# A minibinder against a WapI family immunity protein

The target is a WapI family immunity protein from Vibrio gallaecicus: MKCIVELKTNDEAKSLVFSNIKFFANSLKCHVSINSRGFGYNGSVAFDNVTKFFNDLEAISHLSVGSAELSEDYADHYIKLELNTFGHVILSANLDEYSEHSQHLIINFKTDQTCLKPFLDDLRWAMNKNS

The starting design is a 94-residue minibinder: MKLDPNYLWEADIEFRLKDTKRVLYSREIYVYAKDVEFDGNRLLVTDAETGEKFVIELEDLEINPNGAVGTGSFILENGEIVRIKVRIFILRKL

The two are predicted to dock like this:
């Protein structure tokens, strides 16, 4: 059974979806699909700071400001969720496609703080199931 | 100390230049637990689909029945430092 984890938004033209989730220790490998009004990213990526990301994401689900960032050792790519004082969450991503020929894609969109906890819970469940 | 033999595994192997972060080599292979061996600081893997063998010199390795993560480095003839990252994940139950 495949787990698909989505950061919900109120705008169907904007999505962040993780699938094909593989997890061990602090490392996550998954397929990431990001769409923002027809512009997007699809690719397989890895992250090596999952514990810190979970702690930070849980914190900003209850706080008024803060951020949580997935990143990979030895790489510059990331996915970041940043909460502002109005309860808005800005997703920003700088992702490599595949190889040295890949281009950096910078994608931003906004969602709400209330979407963070369901996303965190779904991601935790998917990682426990796949570990 | 060994991976659980009841699973098919995915081994992700990545070599990346330290300074520029450029990927020099990247492979995702399927492996059986019996074909993942640890000999001190060496990881030996055999691709289940092709039979190709890889020997990877690591500096650090975390392994238990549920997976492995390893890191290492080496220096190219031109002095550039290459970082090695290996991740071994459960793919599916056999």
């Amino acid at each position: 059974m495949k787990c698909i984890v989505e950061l919900k938004t109120n705008d169907e033209a904007k999505s962040l979806v993780f699938s094909n989730i593989k997890f061990f220790a602090n490392s996550l490998k998954c397929h990431v699909s990001i769409n923002s009004r027809g512009f997007g990213y699809n690719g397989s990526v890895a992250f090596d700071n999952v514990t810190k990301f979970f702690n930070d994401l849980e914190a900003i689900s209850h706080l008024s400001v803060g951020s949580a960032e997935l990143s990979e050792d030895y790489a510059d790519h990331y996915i970041k969720l940043e909460l502002n004082t109005f309860g808005h969450v800005i997703l920003s991503a700088n992702l490599d496609e595949y190889s040295e020929h890949s281009q950096h894609l910078i994608i931003n969109f906004k969602t709400d703080q209330t979407c963070l906890k369901p996303f965190l819970d779904d991601l935790r469940w998917a990682m426990n199931k796949n570990s | 100390m060994k991976l659980d033999p009841n699973y098919l595994w995915e081994a992700d192997i990545e070599f990346r230049l330290k300074d520029t972060k450029r990927v020099l080599y990247s492979r995702e292979i399927y492996v059986y637990a019996k074909d993942v061996e640890f000999d001190g600081n060496r990881l030996l893997v055999t691709d289940a689909e092709t039979g190709e063998k890889f020997v990877i010199e690591l500096e650090d390795l975390e392994i238990n029945p549920n997976g492995a993560v390893g890191t290492g480095s080496f220096i190219l003839e031109n002095g550039e430092i290459v970082r090695i990252k290996v991740r071994i994940f459960i793919l599916r139950k056999l």

The site spans a face of the target's β-sheet and the adjoining loops. On one side, target F24 lies near the basic K22 and K29. On the other, target Y74 sits among the acidic D48, E72, D73, D76 and E97. All structures and binding outcomes here are computed predictions, and none comes from an experiment. Each variant is made from, and compared with, the best design so far, called the reference.

## Strand 8 and the residues around target F24

The first variant is K85→E/I90→V, both in binder strand 8. K85 forms salt bridges with target D48 and D73, while I90 only grazes target K22, N130 and S131. The predicted effect is strongly negative, and the binder can no longer be placed reliably. A carboxylate facing aspartates is the likely problem, although the valine may contribute.

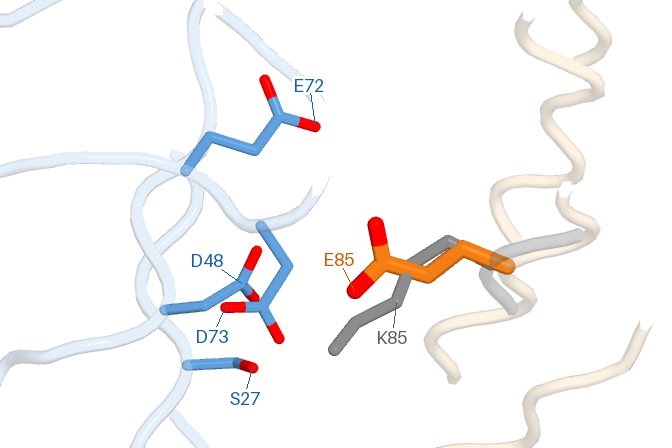
K85→E is laid onto the reference pose near target S27, D48, E72 and D73, with the old side chain gray, the new one orange and target residues blue. Dashes in these pictures mark polar contacts in a single prediction; only those that persist from model to model count as bonds in the text.

In E62→W/A68→I/F89→L, all three binder positions border target F24. E62 packs against it, A68 brushes it, and F89 lies across target K22, F23, F24, S27 and K29. Here the prediction is sharply negative, with no dependable pose. Leucine may cover this patch less well than a flat ring, or the larger residues at 62 and 68 may crowd it.

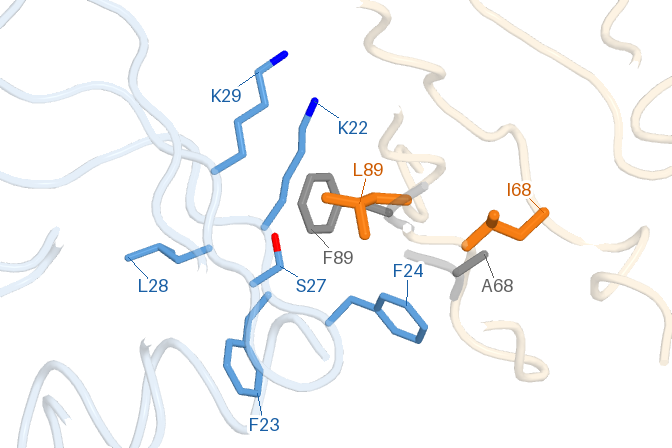
F89→L and A68→I are shown with target K22, F23, F24, S27, L28 and K29.

R83→K/K85→R/R87→Q alters the basic row along strand 8. Binder R83 rests on target Y74, K85 pairs with target D48 and D73, and R87 lies over target A46 while pairing with D48 and E72. The effect on predicted binding is large and negative, and the docking becomes uncertain. Only R87→Q removes a charge, making it the main suspect, though the other swaps do change reach and shape.

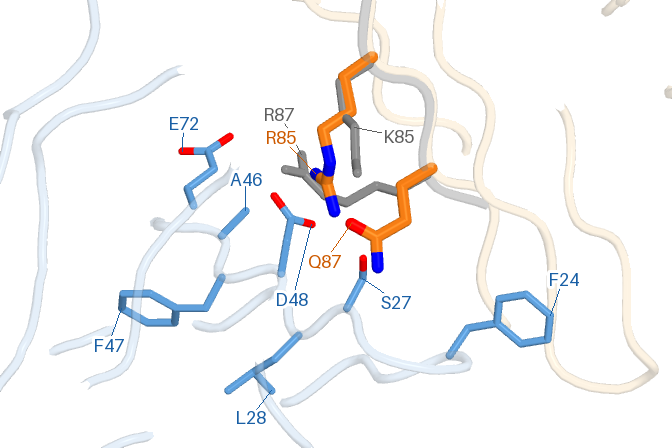
R87→Q and K85→R are superposed on the reference pose beside target F24, S27, A46, D48 and E72.

N66→G/G67→K/V69→T changes the entry into strand 7, where binder N66 and V69 pack against target F24 and G67 just reaches it. The computed effect is strongly negative, leaving no trustworthy complex. Removing one side chain and making another polar plausibly weakens the enclosure of the ring, and lysine may fit poorly in place of glycine.

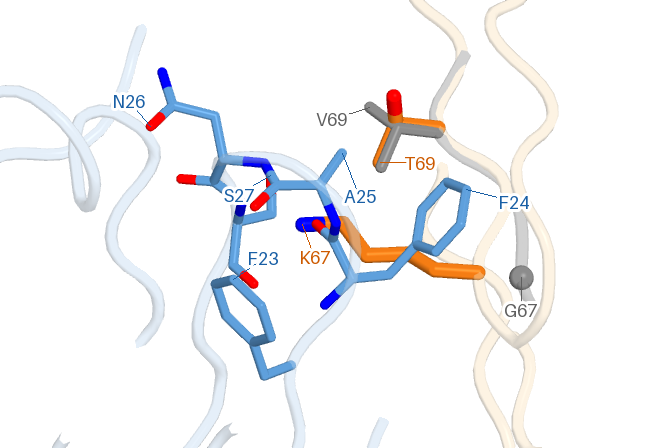
V69→T and G67→K are laid onto the reference pose with target F23, F24, A25, N26 and S27.

K21→Y/F89→Q involves both sides of the site. Binder K21 lies against target Y74 and A75 and pairs with D76, while binder F89 covers the patch around target F24. The predicted effect is heavily negative, and no clear binding mode emerges. A polar amide is probably a poor substitute for the phenyl ring, but the loss of the lysine's charge could matter too.

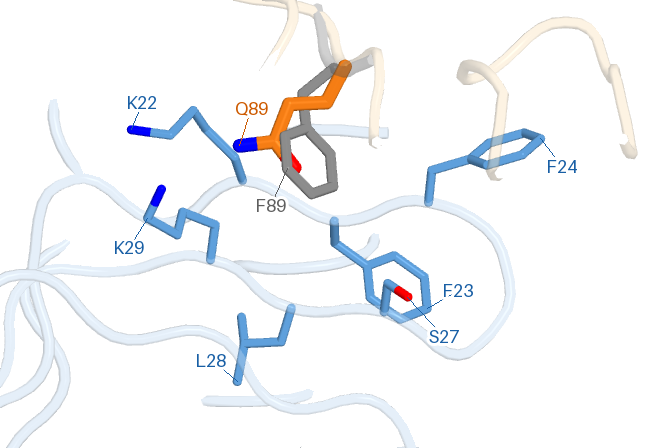
F89→Q is overlaid on the reference pose with target K22, F23, F24, S27, L28 and K29.

Next is E62→I/I84→A. Binder E62 sits against target F24, and I84 makes only glancing contact with target Y74. The predicted effect is positive, and this variant becomes the reference. I62 keeps the contact with target F24, while A84 has no persistent partner. Elsewhere, binder R87 gains a hydrogen bond to target S27 and binder K21 packs against target D76. Binder R16, K85 and F89 lose their contacts with target Y74, D73 and S27, respectively. A hydrocarbon should suit the phenyl ring better than a carboxylate does, although the two mutations are not tested separately.

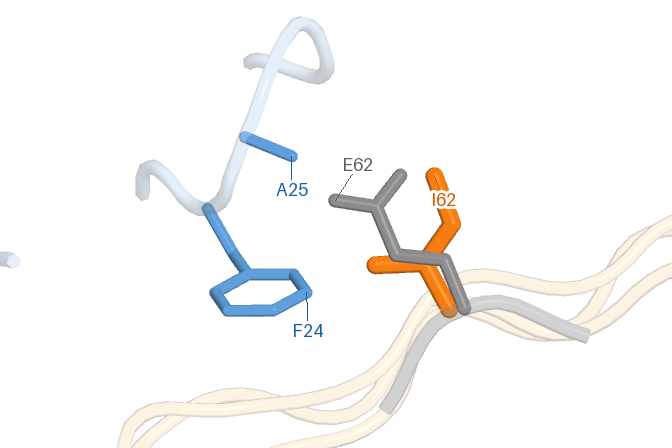
E62→I is shown beside target F24 and A25.

D12→E/R22→V/V69→A is built on that reference. Binder D12 packs and pairs with target K29, binder R22 skims target E100, and V69 contacts target F24. A large negative effect is predicted, without a credible pose. Alanine may leave a gap beside the ring, and the longer glutamate may misplace its charge.

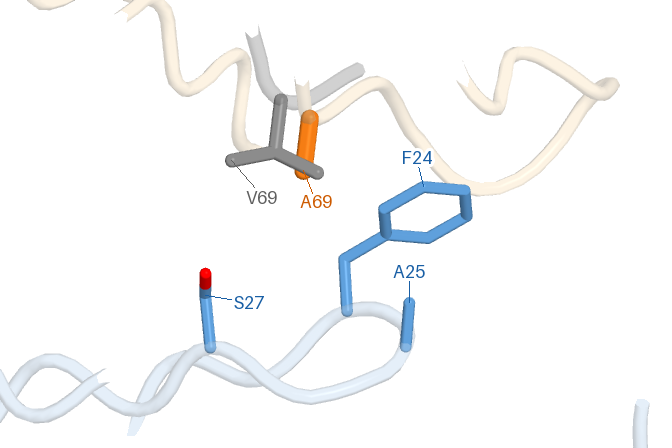
V69→A is shown with target F24, A25 and S27.

## Around target Y74 and away from the contact face

In R42→K/T71→S/R83→N, only binder R83 starts with a steady contact, against target Y74. The effect is predicted to be positive, and all three mutations are carried forward. Both S71 and N83 now pack against target Y74. Binder R16 regains that ring and K85 regains its salt bridge to target D73, while R87 loses its hydrogen bond to target S27. Smaller side chains may let the target's tyrosine loop settle more closely. Position 83 evidently does not need a positive charge.

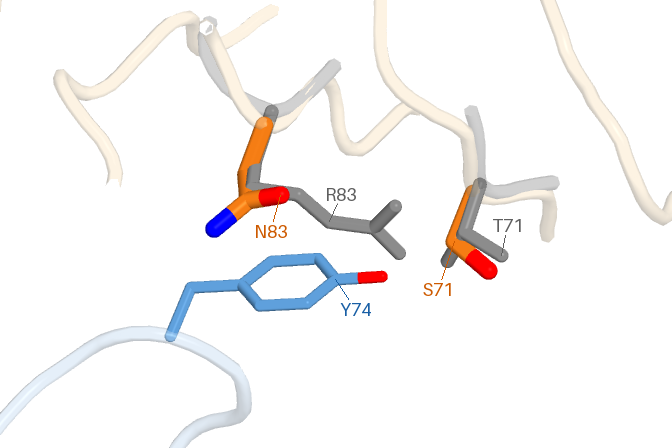
R83→N and T71→S are shown with target Y74.

W9→F/Y30→K/D35→M changes binder residues in strand 1, strand 2 and a loop, none in lasting contact with the target. The prediction comes out positive, making this the new reference. The new side chains also stay off the target, but binder K85 now packs against target Y74 and R87 against target S27, while binder V23 loses contact with target Y98. The benefit may be indirect, and the contacts do not show which mutation supplies it.

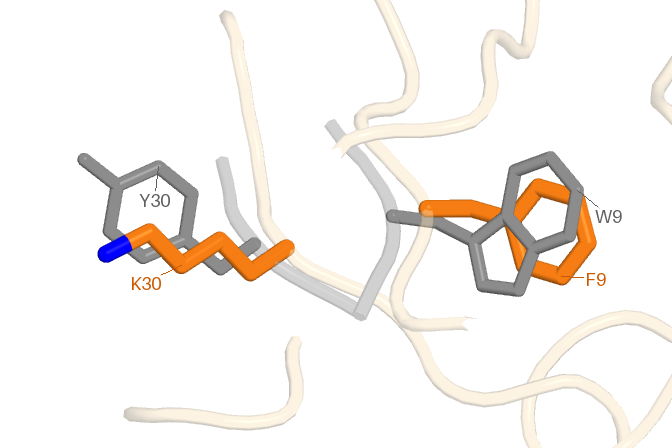
W9→F and Y30→K are shown, with no target residue near enough to draw.

E28→M/S71→A/K85→V replaces three polar binder residues. E28 pairs with target K29, S71 touches target Y74, and K85 touches that ring while pairing with target D48 and D73. The predicted effect is negative, though the complex keeps a defined pose. A71 and V85 still meet target Y74, but M28 hardly reaches target K29, and the salt bridges from 28 and 85 are gone. Binder R16 and R87 also lose their packing against target Y74 and S27, respectively. Nonpolar contact apparently does not make up for the lost charge pairing.

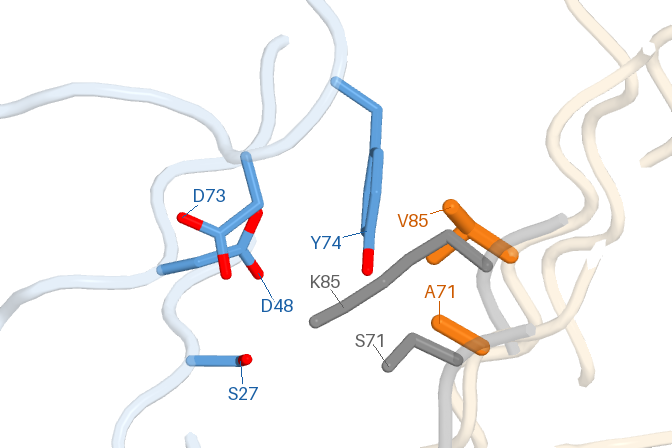
K85→V and S71→A are shown with target S27, D48, D73 and Y74.

## The rim and the charged contacts

M1→P/A84→I/I90→F works at the margins. Binder M1 has no stable contact, A84 brushes target Y74, and I90 grazes target K22 and S131. The predicted effect is essentially neutral, so the reference stands. I84 remains marginal, and neither P1 nor F90 engages the target. That isoleucine can return at 84 hints that I62 supplied the earlier gain, though the accompanying mutations leave this open.

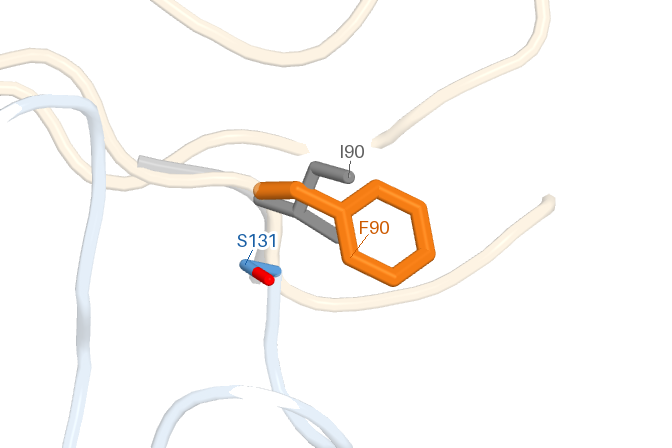
I90→F is shown near target S131.

R16→K/A68→V/R87→L changes two binder arginines and an alanine at the fringe of target F24. R16 pairs with target E72 and E97 and lies against Y74 and A75, while R87 pairs with target D48 and E72 and covers S27 and A46. The modelled effect is strongly negative, and the binder finds no reliable placement. As with glutamine earlier, an uncharged residue at 87 would deprive the acids of a partner. Lysine at 16 may also fail to reproduce arginine's broad contacts.

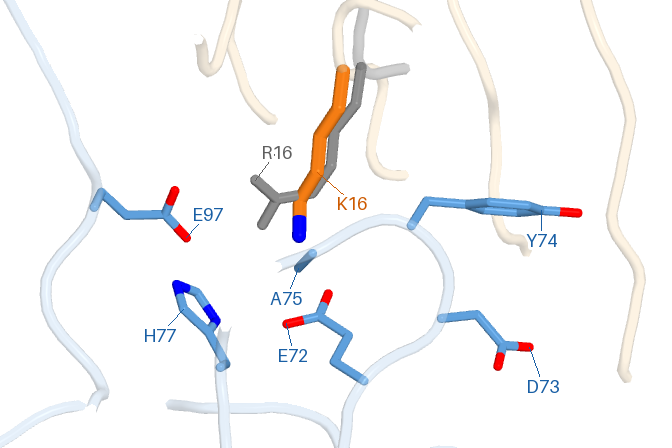
R16→K is laid onto the reference pose among target E72, D73, Y74, A75, H77 and E97.

V55→I/I90→F combines a binder strand 5 position that has no steady contact with the rim position near target K22 and S131. The predicted effect is large and negative, although a pose remains. Neither new side chain holds a target contact. Binder E28 gains a salt bridge to target K22, L91 packs against the same lysine, and R87 trades packing on target S27 for E72. This suggests a shifted interface but does not explain the size of the loss, especially as F90 was tolerated in another combination.

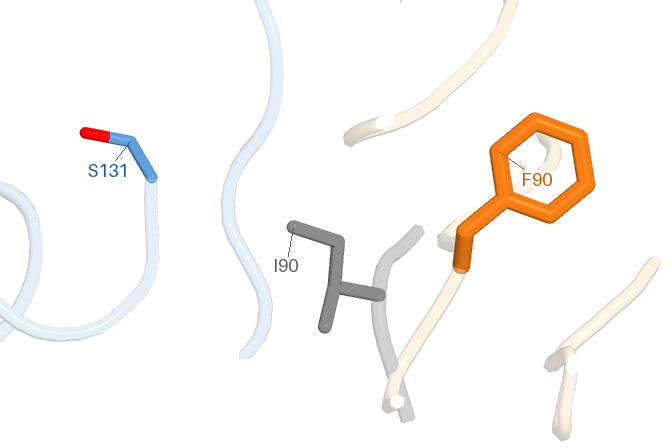
I90→F in this variant is shown with target S131.

E10→Q/D12→Y/R16→A neutralizes three positions on binder strand 1. E10 pairs with target K22, D12 with target K29, and R16 with target E72 and E97, besides resting on Y74 and A75. The result is a strongly negative prediction with no well-defined complex. The strand probably relies on matching charges at both ends of the site, though the individual contributions, including that of tyrosine's bulk, cannot be separated.

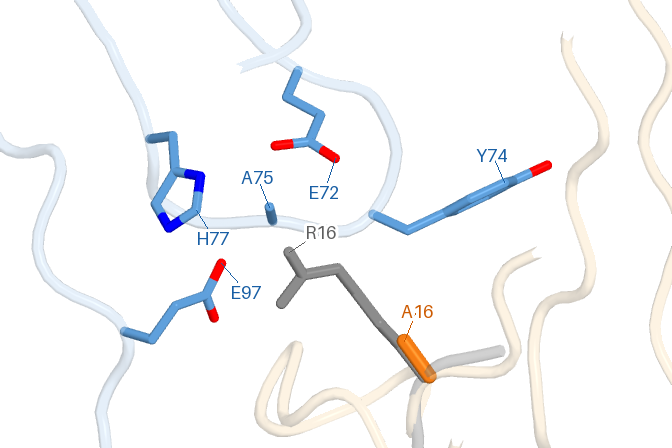
R16→A is superposed on the reference pose with target E72, Y74, A75, H77 and E97.

## The supporting strands and strand 8

V55→I/L61→I makes conservative changes in binder strands 5 and 6, at positions without steady target contacts. Predicted binding is about unchanged, and the reference is kept. Neither isoleucine engages the target. Since I55 is tolerated here, the loss with V55→I/I90→F may depend on that particular combination.

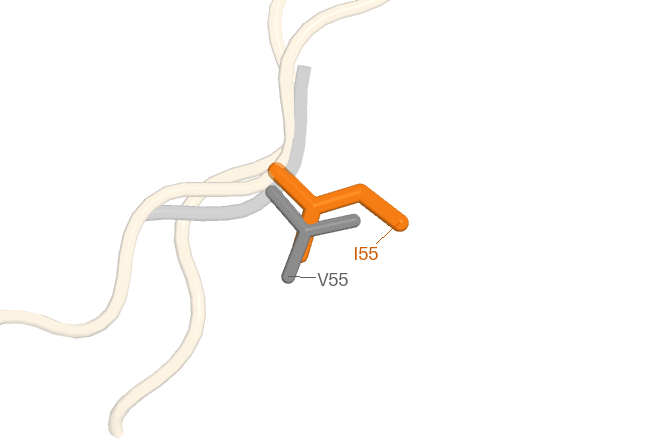
V55→I is shown, with no target residue within drawing range.

I29→V/K30→Y/I63→L alters binder strands 2 and 6, also at residues with no lasting hold on the target. The computed effect is roughly neutral, and the mutations are not retained. The new residues stay off the interface, while binder D12 adds packing against target K29. Tyrosine returns at 30 without evident cost, suggesting that lysine there is not essential.

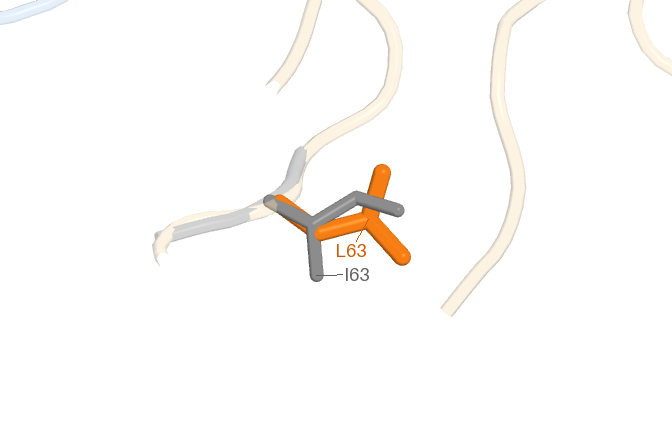
I63→L is shown, with no target residue close enough to include.

I88→V/F89→E/I90→M changes consecutive residues of binder strand 8. F89 packs against target K22, F23, F24 and K29, while I88 lightly touches target F24 and I90 skims target K22 and S131. The predicted effect is severely negative, with no convincing pose. Glutamate might seem a match for the nearby lysines, but the patch probably needs the ring's broad nonpolar surface. That would also fit the leucine and glutamine variants, though each carried other mutations.

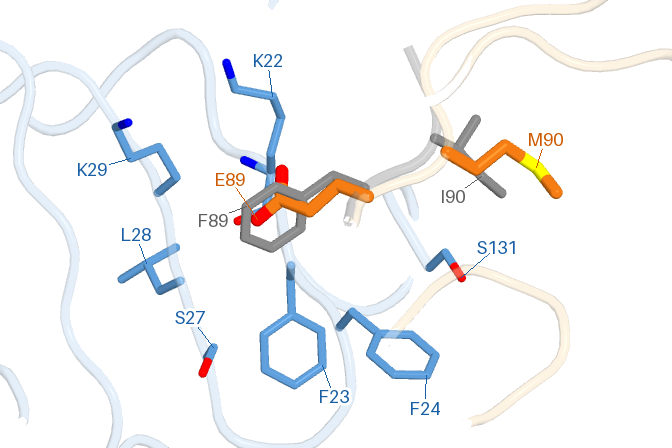
F89→E and I90→M are laid onto the reference pose with target K22, F23, F24, S27, L28, K29 and S131.

## The interface as a whole

The best design carries W9→F/Y30→K/D35→M/R42→K/E62→I/T71→S/R83→N/I84→A. Relative to the start, the predicted effect is strongly positive, and the interface is modelled with confidence.

Its sequence is: MKLDPNYLFEADIEFRLKDTKRVLYSREIKVYAKMVEFDGNKLLVTDAETGEKFVIELEDLIINPNGAVGSGSFILENGEIVNAKVRIFILRKL

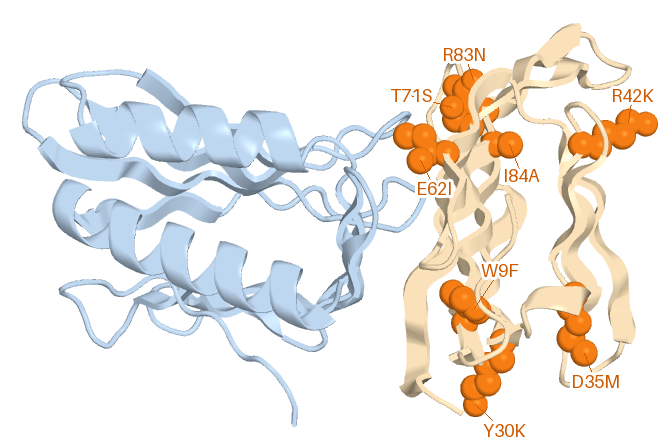
The final complex is shown with the target pale blue, the binder pale orange and the side chains that differ from the start as orange spheres.

The predictions favor a binder that encloses target F24 and Y74 and matches the charges around them. At target F24, that means phenylalanine at binder position 89, branched nonpolar residues at 62 and 69, and N64 and N66 alongside. At target Y74, the compact polar binder residues S71 and N83 fit well, together with the long side chains of R16, K21 and K85.

The favored charge pattern puts binder R16, K21, K85 and R87 against the target's acidic loops, and binder E10, D12 and E28 against target K22 and K29. Because the mutations came in groups, these preferences are inferred from combinations. The predictions argue against reversing or removing those charges, replacing the ring at 89, or making position 69 smaller or polar. Positions off the contact face allow more freedom, but even there a combination of individually plausible changes can lower predicted binding sharply.